Side-chain changes in a nanobody against an SGNH/GDSL hydrolase

The surface this nanobody covers is made mostly of loops, with a short stretch of helix, and mixes aromatic and aliphatic side chains with polar ones. It belongs to an SGNH/GDSL hydrolase family protein from an uncultured Psychroserpens species. Nothing here is measured: all structures and binding outcomes are computed predictions.

Target sequence: MKTIRLISSIFILLVISCTPNSSFEYSLSTDSSEQPDDSFDPNASYNILFVGNSLTYYNNLPGLVKEEAATRGIIINTRMLASSNYAIVDHWAEGEVQTLISSGIYDFVVIQQGPSSLEFGFNMLVNSGADYANLCQANNTRLAYYMVWPALVYYHTFDNVIANYTAAAEANNAILCPVGRRWKEHFDQTNDFSYYDPDGFHPSFEGSRFAAEVIVQSLNLQ

Starting nanobody: QVQLQESGGGLVQAGGSLRLSCAASGRNFLILVMGWYRQAPGKERELVATITIPGNKVYADSVRGRFTIARDNAKNTVYLQMNSLNPEDTAVYYCNAFAEKPGKGKLTQYWGQGTQVTVSS

This is the structural model for those sequences.
Amino acid sequence: MKTIRLISSIFILLVISCTPNSSFEYSLSTDSSEQPDDSFDPNASYNILFVGNSLTYYNNLPGLVKEEAATRGIIINTRMLASSNYAIVDHWAEGEVQTLISSGIYDFVVIQQGPSSLEFGFNMLVNSGADYANLCQANNTRLAYYMVWPALVYYHTFDNVIANYTAAAEANNAILCPVGRRWKEHFDQTNDFSYYDPDGFHPSFEGSRFAAEVIVQSLNLQ
Amino acid sequence: QVQLQESGGGLVQAGGSLRLSCAASGRNFLILVMGWYRQAPGKERELVATITIPGNKVYADSVRGRFTIARDNAKNTVYLQMNSLNPEDTAVYYCNAFAEKPGKGKLTQYWGQGTQVTVSS
């Protein structure tokens, strides 16, 4: 059930404004069901775009982030661009993520890919991440890295996942949302691994809810 | 409670073989991942091999091609066949498992007490 049905034309972006960011002025926008719609709450303090794969869409993580912010009295809008088995370079190659970021309506873009414990994944976090960082800066948007975790069969790589996400966020002056580190701290202290779903990789509902808490804290929403 | 019991360690000459076994005991549990780690004197514990219920396997680079992990799900037992052993394989070998904890449904990590493997030159 992917409701990221981009209303395929932000077509109504046209049109009242002549600026490069006229879709902001269009307010609204855009369609796919992309008639003008008001699904974004105009009273929200922040708009957040999530870009990732199953580790982002499982348990509707963006929805859980919205709920967590609300418990703190903060209204946010969320949008998700997530596809099974995608890395951040795959979203970039398709071009939709650039269109969303260039609309200029997001305060944060939260990117996630696989565990990235090896050199290839690390280089992608840094180099493709730099493309995201540059575009975000050009659009007054802050980039954040959602640090994830390895499958249990690869549990021994956890420290590399943590190191690589941390170094990539630092390299691109991005916010780190250190969900994987916080998971590992929990496991070390409690020996309770129930943030993993029974498949040994995807997050359980509790794992996703904890991830949402960490993300809200890390973005420092007020 | 899940308990892990290793067996099969010992002294072997370089080039030789050993087969380690680890049996998990307890009741009303499901083991998602089993595996072997090892720790040589003065070194940190490191992965040797892991295996999932469907049979997906991971090996450390240093043992790939020489060691084979296998799992008998009906017996909750994991085996490590170690061939072409060399002195650098000398270590205490620990069985490891991730299992759902009886009674609470919590997923928990368990370790055996370890079995010594010594490879003489």

Residues are numbered sequentially along each chain, without an antibody numbering scheme. The site has two parts, target residues Leu152 to His156 and Asn191 to Pro198. Each design is made from, and compared with, the best so far, called the reference. At first this is the starting nanobody.

1. Does the p.Val58Ala variant outperform the reference at binding? No, it is predicted to underperform, and the change is dropped. In CDR2, Val58 rests against target Val153 and Tyr154, whereas alanine reaches only Tyr154. Trimming the branched side chain probably leaves some of this hydrophobic surface uncovered.

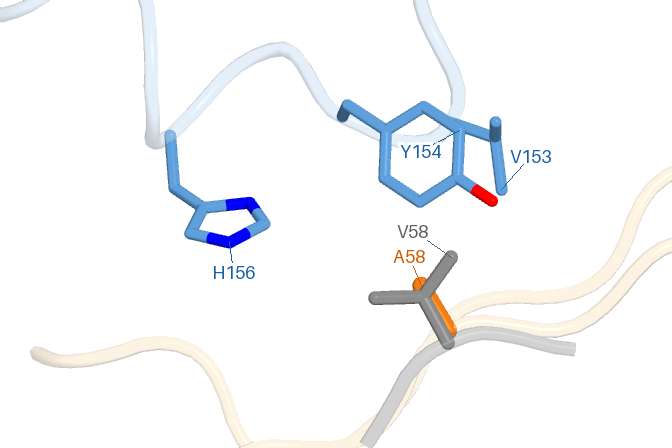
The p.Val58Ala change, with the old side chain in gray, the new one in orange, and target Val153, Tyr154 and His156 in blue. Each close-up shows one of several predicted models, with close polar atoms joined by dashes; some don't hold up in repeat predictions, and the text doesn't count them.

2. Suppose p.Phe98Ile, p.Glu100Leu, p.Leu107Trp and p.Gln109Tyr are introduced into CDR3. What happens to binding? It is predicted to weaken greatly, so the reference stays. There, Phe98 nestles among target Leu152, Tyr155 and Phe193, Leu107 and Gln109 also lean on Phe193, and Glu100 grazes target Pro198. The variant cannot be placed reliably, so its contacts are unknown. Removing one ring while adding others nearby may spoil the fit, but no single change can be blamed.

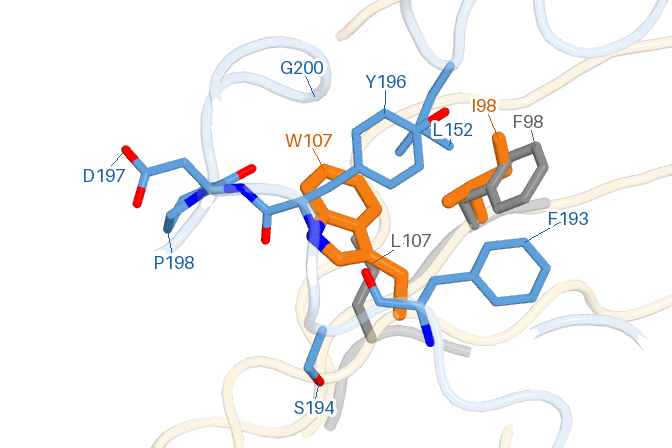
The p.Leu107Trp and p.Phe98Ile changes, laid onto the reference pose near target Leu152, Phe193 and Tyr196.

3. Is the variant with p.Val33Leu and p.Gln109Glu preferred over the reference for engaging the target? No, the reference is predicted to bind better and is kept. In CDR1, Leu33 retains valine's contact with target Leu152 and adds Val153. Glu109, like glutamine, touches target Phe193 and hydrogen-bonds through its backbone to target Asn191. However, binder Phe98 loses contact with target Tyr155. Either the added bulk or the new charge could be unsettling that packing.

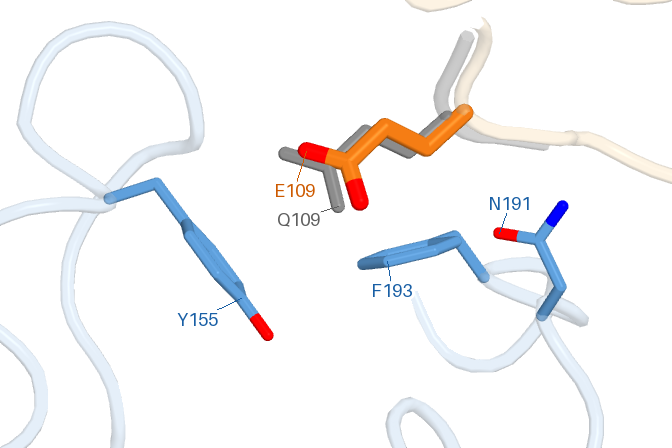
The p.Gln109Glu change, with target Tyr155, Asn191 and Phe193.

4. Do p.Val58Tyr and p.Thr108His reduce how well the binder holds onto the target? Yes, the predicted hold is much reduced, and both are discarded. Val58 ordinarily meets target Val153 and Tyr154, while Thr108 in CDR3 lies against target Asn191. No dependable bound arrangement emerges for the variant. Rings may be too large where these compact residues sit, although neither change is tested alone.

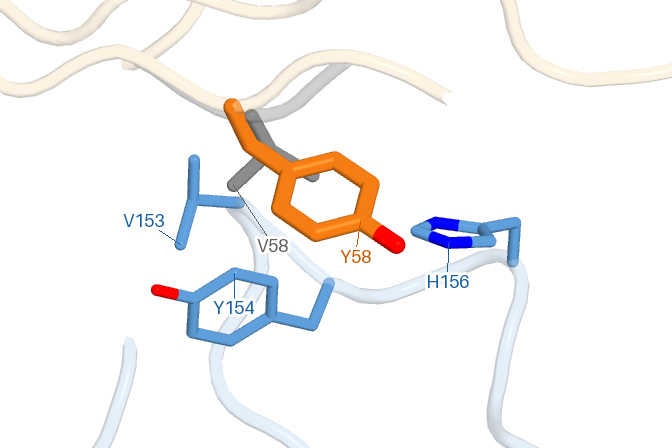
The p.Val58Tyr change, with target Val153, Tyr154 and His156.

5. Does the variant with p.Leu32Arg and p.Gln109His outperform the reference? No, it is predicted to fall far short and is set aside. Leu32 in CDR1 covers target Pro198, a nonpolar ring that offers arginine's charge no partner. Histidine replaces a flexible side chain with a rigid ring beside target Phe193. Either could hurt, but the variant's position is too uncertain to show which contacts survive.

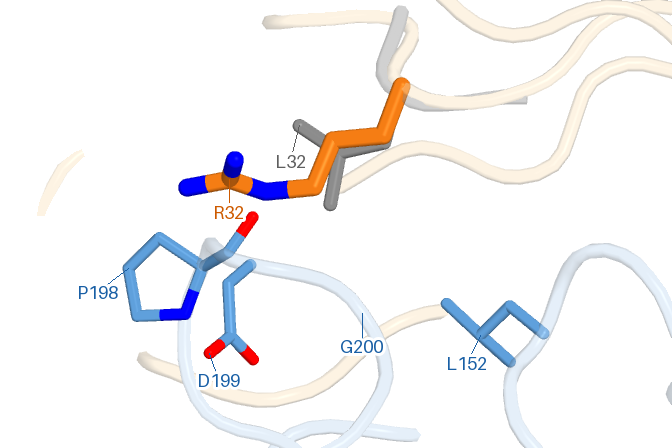
The p.Leu32Arg change, laid onto the reference pose near target Leu152, Pro198 and Asp199.

6. Suppose CDR3 receives p.Phe98Gln, p.Gly105Tyr, p.Lys106Arg and p.Leu107Ile. What becomes of binding? It is expected to weaken sharply, and the reference stands. In the reference, Phe98 fills a hydrophobic cluster, Gly105 skims target Ser194, Lys106 forms a salt bridge with target Asp192, and Leu107 pairs its backbone with that of target Phe193. The variant yields no trustworthy complex. Exchanging the phenyl ring for a polar amide is a plausible cause, though the other changes may contribute.

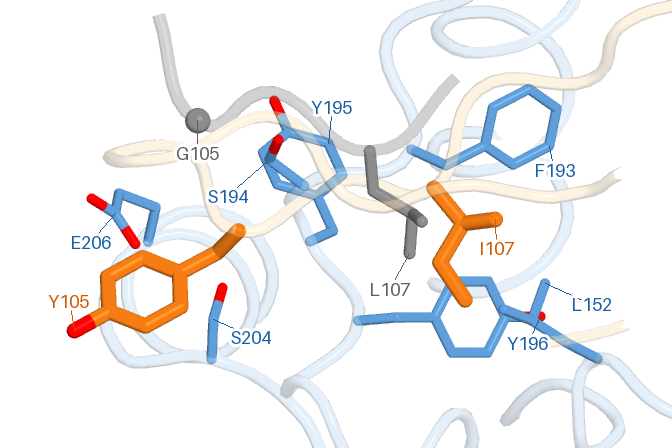
The p.Leu107Ile and p.Gly105Tyr changes, laid onto the reference pose near target Phe193, Ser194 and Tyr196.

7. Is a variant carrying p.Leu32Gln, p.Thr52Trp, p.Leu107Tyr and p.Gln109Tyr preferred for engaging the target? No, the reference is predicted to bind far better and remains. Its Leu32 meets target Pro198, Thr52 in CDR2 meets target Val153, and Leu107 and Gln109 share target Phe193. The new aromatic residues may crowd these sites, and glutamine offers proline less nonpolar surface. Without a reliable placement, this is conjecture.

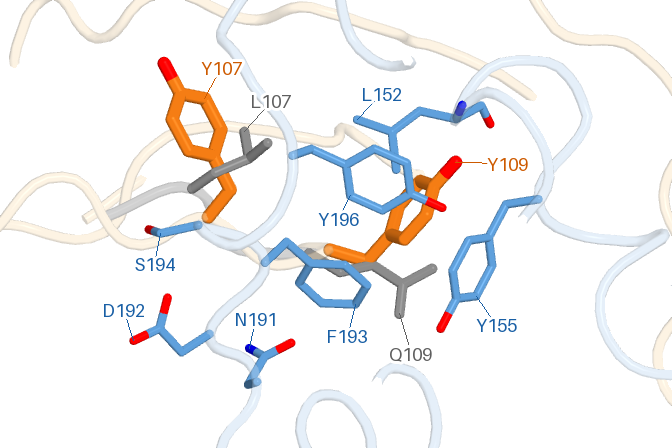
The p.Leu107Tyr and p.Gln109Tyr changes, laid onto the reference pose near target Asn191, Phe193 and Tyr196.

8. Does p.Gln109Phe alone reduce the binder's hold? Yes, the computed hold drops steeply, so glutamine stays. Gln109 lies against target Phe193 and bonds through its backbone to target Asn191. Phenylalanine could in principle do both, yet the variant finds no convincing binding position. Here the loss belongs to one change, suggesting that a ring fits poorly at 109. Designs 2, 5 and 7 are consistent with that reading.

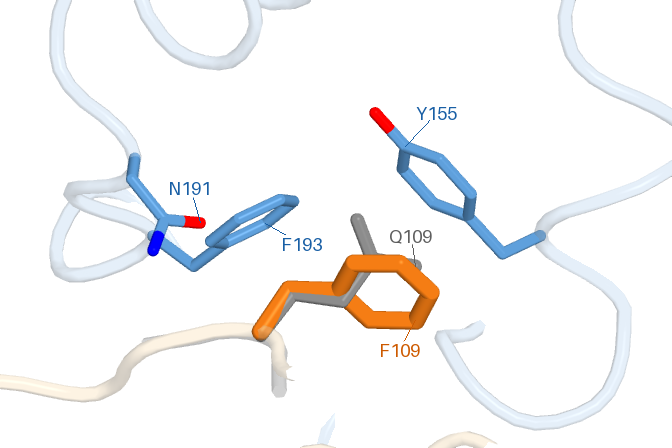
The p.Gln109Phe change, with target Tyr155, Asn191 and Phe193.

9. Does the p.Asn56Glu variant outperform the reference? Yes, it is predicted to bind far better and becomes the new reference. Asn56 in CDR2 only brushes target Val153, whereas Glu56 hydrogen-bonds to target Tyr154. Glutamate is one carbon longer and a good hydrogen-bond acceptor, so it probably reaches a partner that asparagine misses.

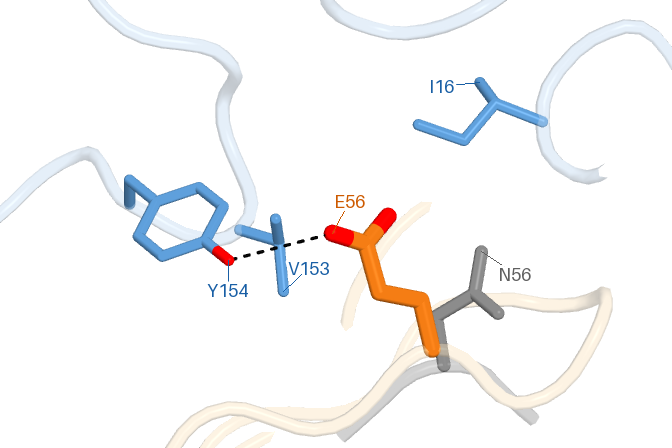
The p.Asn56Glu change, with target Val153 and Tyr154.

10. Suppose p.Ile53Arg and p.Leu107Ile are added. What happens to binding? It is predicted to improve, and both are carried forward. Ile107 keeps leucine's backbone hydrogen bonds to target Phe193 and Ser194 and its packing against Phe193, while also reaching target Tyr196. Binder Glu100 now settles onto target Pro198. Position 53 in CDR2 makes no lasting contact with either side chain. The contacts thus point to isoleucine's different branching, but a contribution from arginine cannot be excluded.

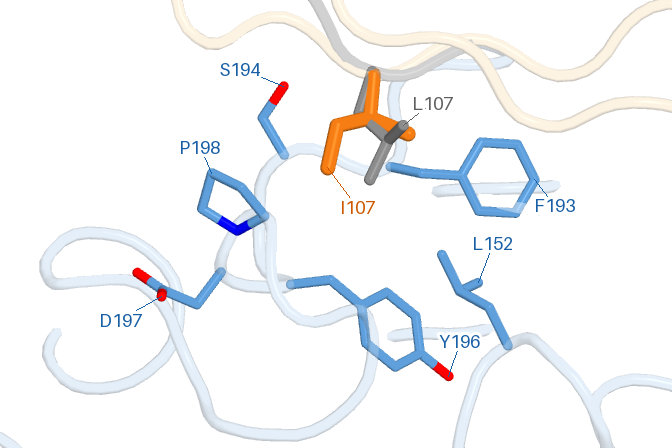
The p.Leu107Ile change, with target Phe193, Ser194, Tyr196 and Pro198.

11. Is the variant with p.Thr52Asp, p.Val58Ala, p.Glu100Tyr and p.Lys101Ser preferred over the reference? Yes, it is predicted to bind better and takes over as the reference. Asp52 keeps threonine's contact with target Val153. Tyr100 stays on target Pro198, where an aromatic face is chemically well suited, and neighboring position 101 has no steady contact before or after. Binder Glu56 now packs against target Tyr154 as well as hydrogen-bonding to it. Ala58 again gives up Val153, as in design 1, so its companions may offset or remove that cost. No change can be credited individually.

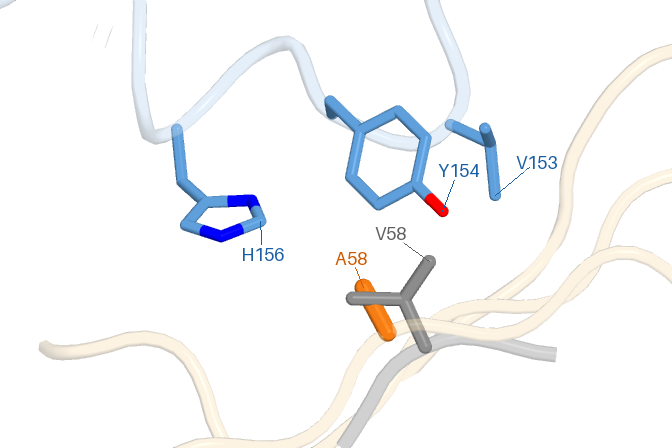
The p.Val58Ala change in this combination, with target Val153, Tyr154 and His156.

12. Do p.Ile51Phe, p.Tyr100Arg, p.Ile107Val and p.Gln109Ile loosen the binder's hold? Yes, the predicted hold is far weaker, and none is kept. Arg100 scarcely reaches target Pro198, and the shorter Val107 retains its backbone bonds but loses target Tyr196. Binder Gly105 also loses a backbone hydrogen bond to target Ser194. Ile109 preserves glutamine's contacts, and position 51 in CDR2 remains marginal to target Val153. The thinner CDR3 interface probably outweighs a new contact between binder Glu56 and Val153.

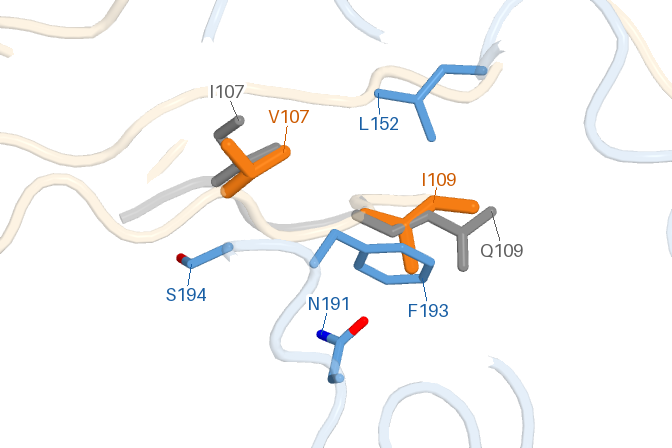
The p.Ile107Val and p.Gln109Ile changes, with the reference laid onto the new pose near target Asn191, Phe193 and Ser194.

13. Does the variant with p.Ile51Leu and p.Lys106Arg outperform the reference? No, they are predicted to perform alike, so the reference is retained. Leu51, like isoleucine, hardly meets target Val153. Lys106 by now only skirts target Asp192 and Ser194, whereas arginine packs against Asp192 and forms a salt bridge. Binder Glu56 also gains contact with Val153. These gains do not explain the tie, although the cost of taking charges out of water can cancel a salt bridge's benefit.

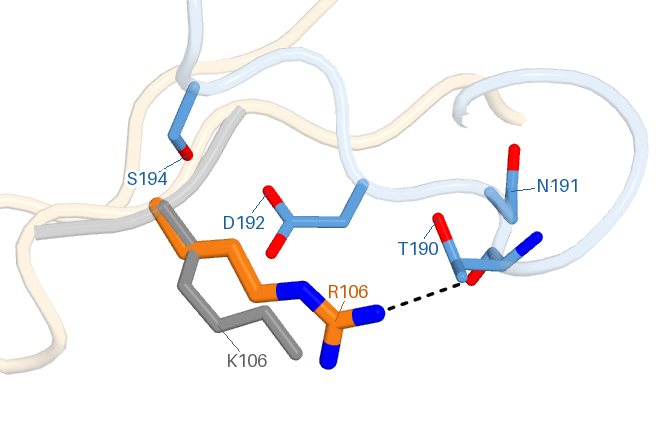
The p.Lys106Arg change, with target Asn191, Asp192 and Ser194.

14. Suppose p.Val33Leu and p.Glu56Leu are introduced. How does binding respond? It is predicted to weaken greatly, and both are dropped. Leu56 lies against target Val153 and Tyr154, but its side chain cannot make glutamate's hydrogen bond. Leu33 touches target Leu152 and Val153, as valine does in this reference. Meanwhile binder Asp52 loses Val153, and binder Phe98 loses target Tyr155. The latter loss also accompanies Leu33 in design 3, so crowding may compound the missing bond.

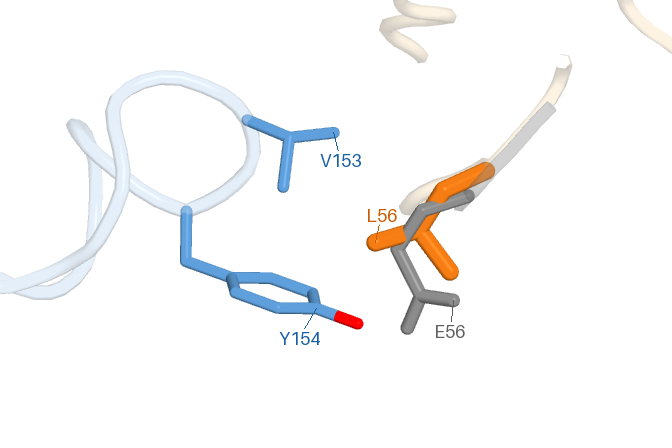
The p.Glu56Leu change, with target Val153 and Tyr154.

The best overall is design 11, which has a confidently modelled interface and is predicted to bind far better than the start. It carries p.Thr52Asp, p.Ile53Arg, p.Asn56Glu, p.Val58Ala, p.Glu100Tyr, p.Lys101Ser and p.Leu107Ile.

Final nanobody: QVQLQESGGGLVQAGGSLRLSCAASGRNFLILVMGWYRQAPGKERELVATIDRPGEKAYADSVRGRFTIARDNAKNTVYLQMNSLNPEDTAVYYCNAFAYSPGKGKITQYWGQGTQVTVSS

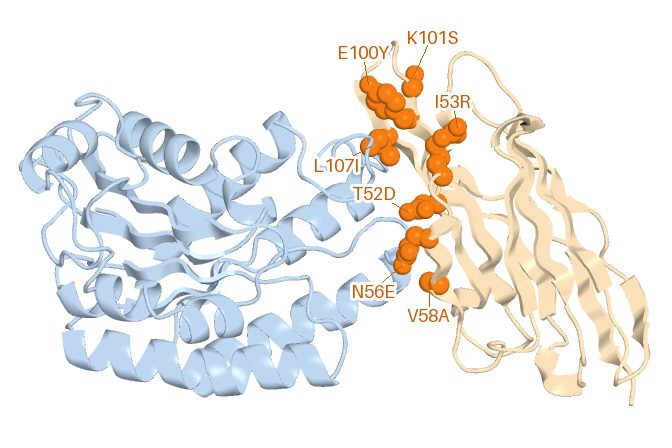
The whole final complex, with the target in pale blue, the binder in pale orange, and side chains that differ from the start as orange spheres.

Along target Leu152 to His156, the predictions favor compact packing combined with hydrogen bonds. The clearest preference is for glutamate at binder position 56, an acceptor long enough to reach target Tyr154. Around it, binder Val33, Asp52 and Ala58 supply small contact surfaces, Thr50 bonds to the backbone of target Val153, and framework Leu47 covers target His156. Alanine at 58 is unfavorable when tried alone.

Along target Asn191 to Pro198, they favor binder Phe98 bridging target Phe193 to Leu152 and Tyr155, and a branched Ile107 spanning target Phe193 and Tyr196. Binder Leu32 and Tyr100 offer nonpolar surfaces to target Pro198, while the backbones of binder Gly105, Ile107 and Gln109 anchor CDR3 with hydrogen bonds.

The predictions argue against replacing Gln109, especially with a ring. On weaker evidence from combined changes, they also disfavor losing Phe98, making position 32 polar, enlarging Val33, shortening Ile107, and placing large aromatics at 52, 58 or 107.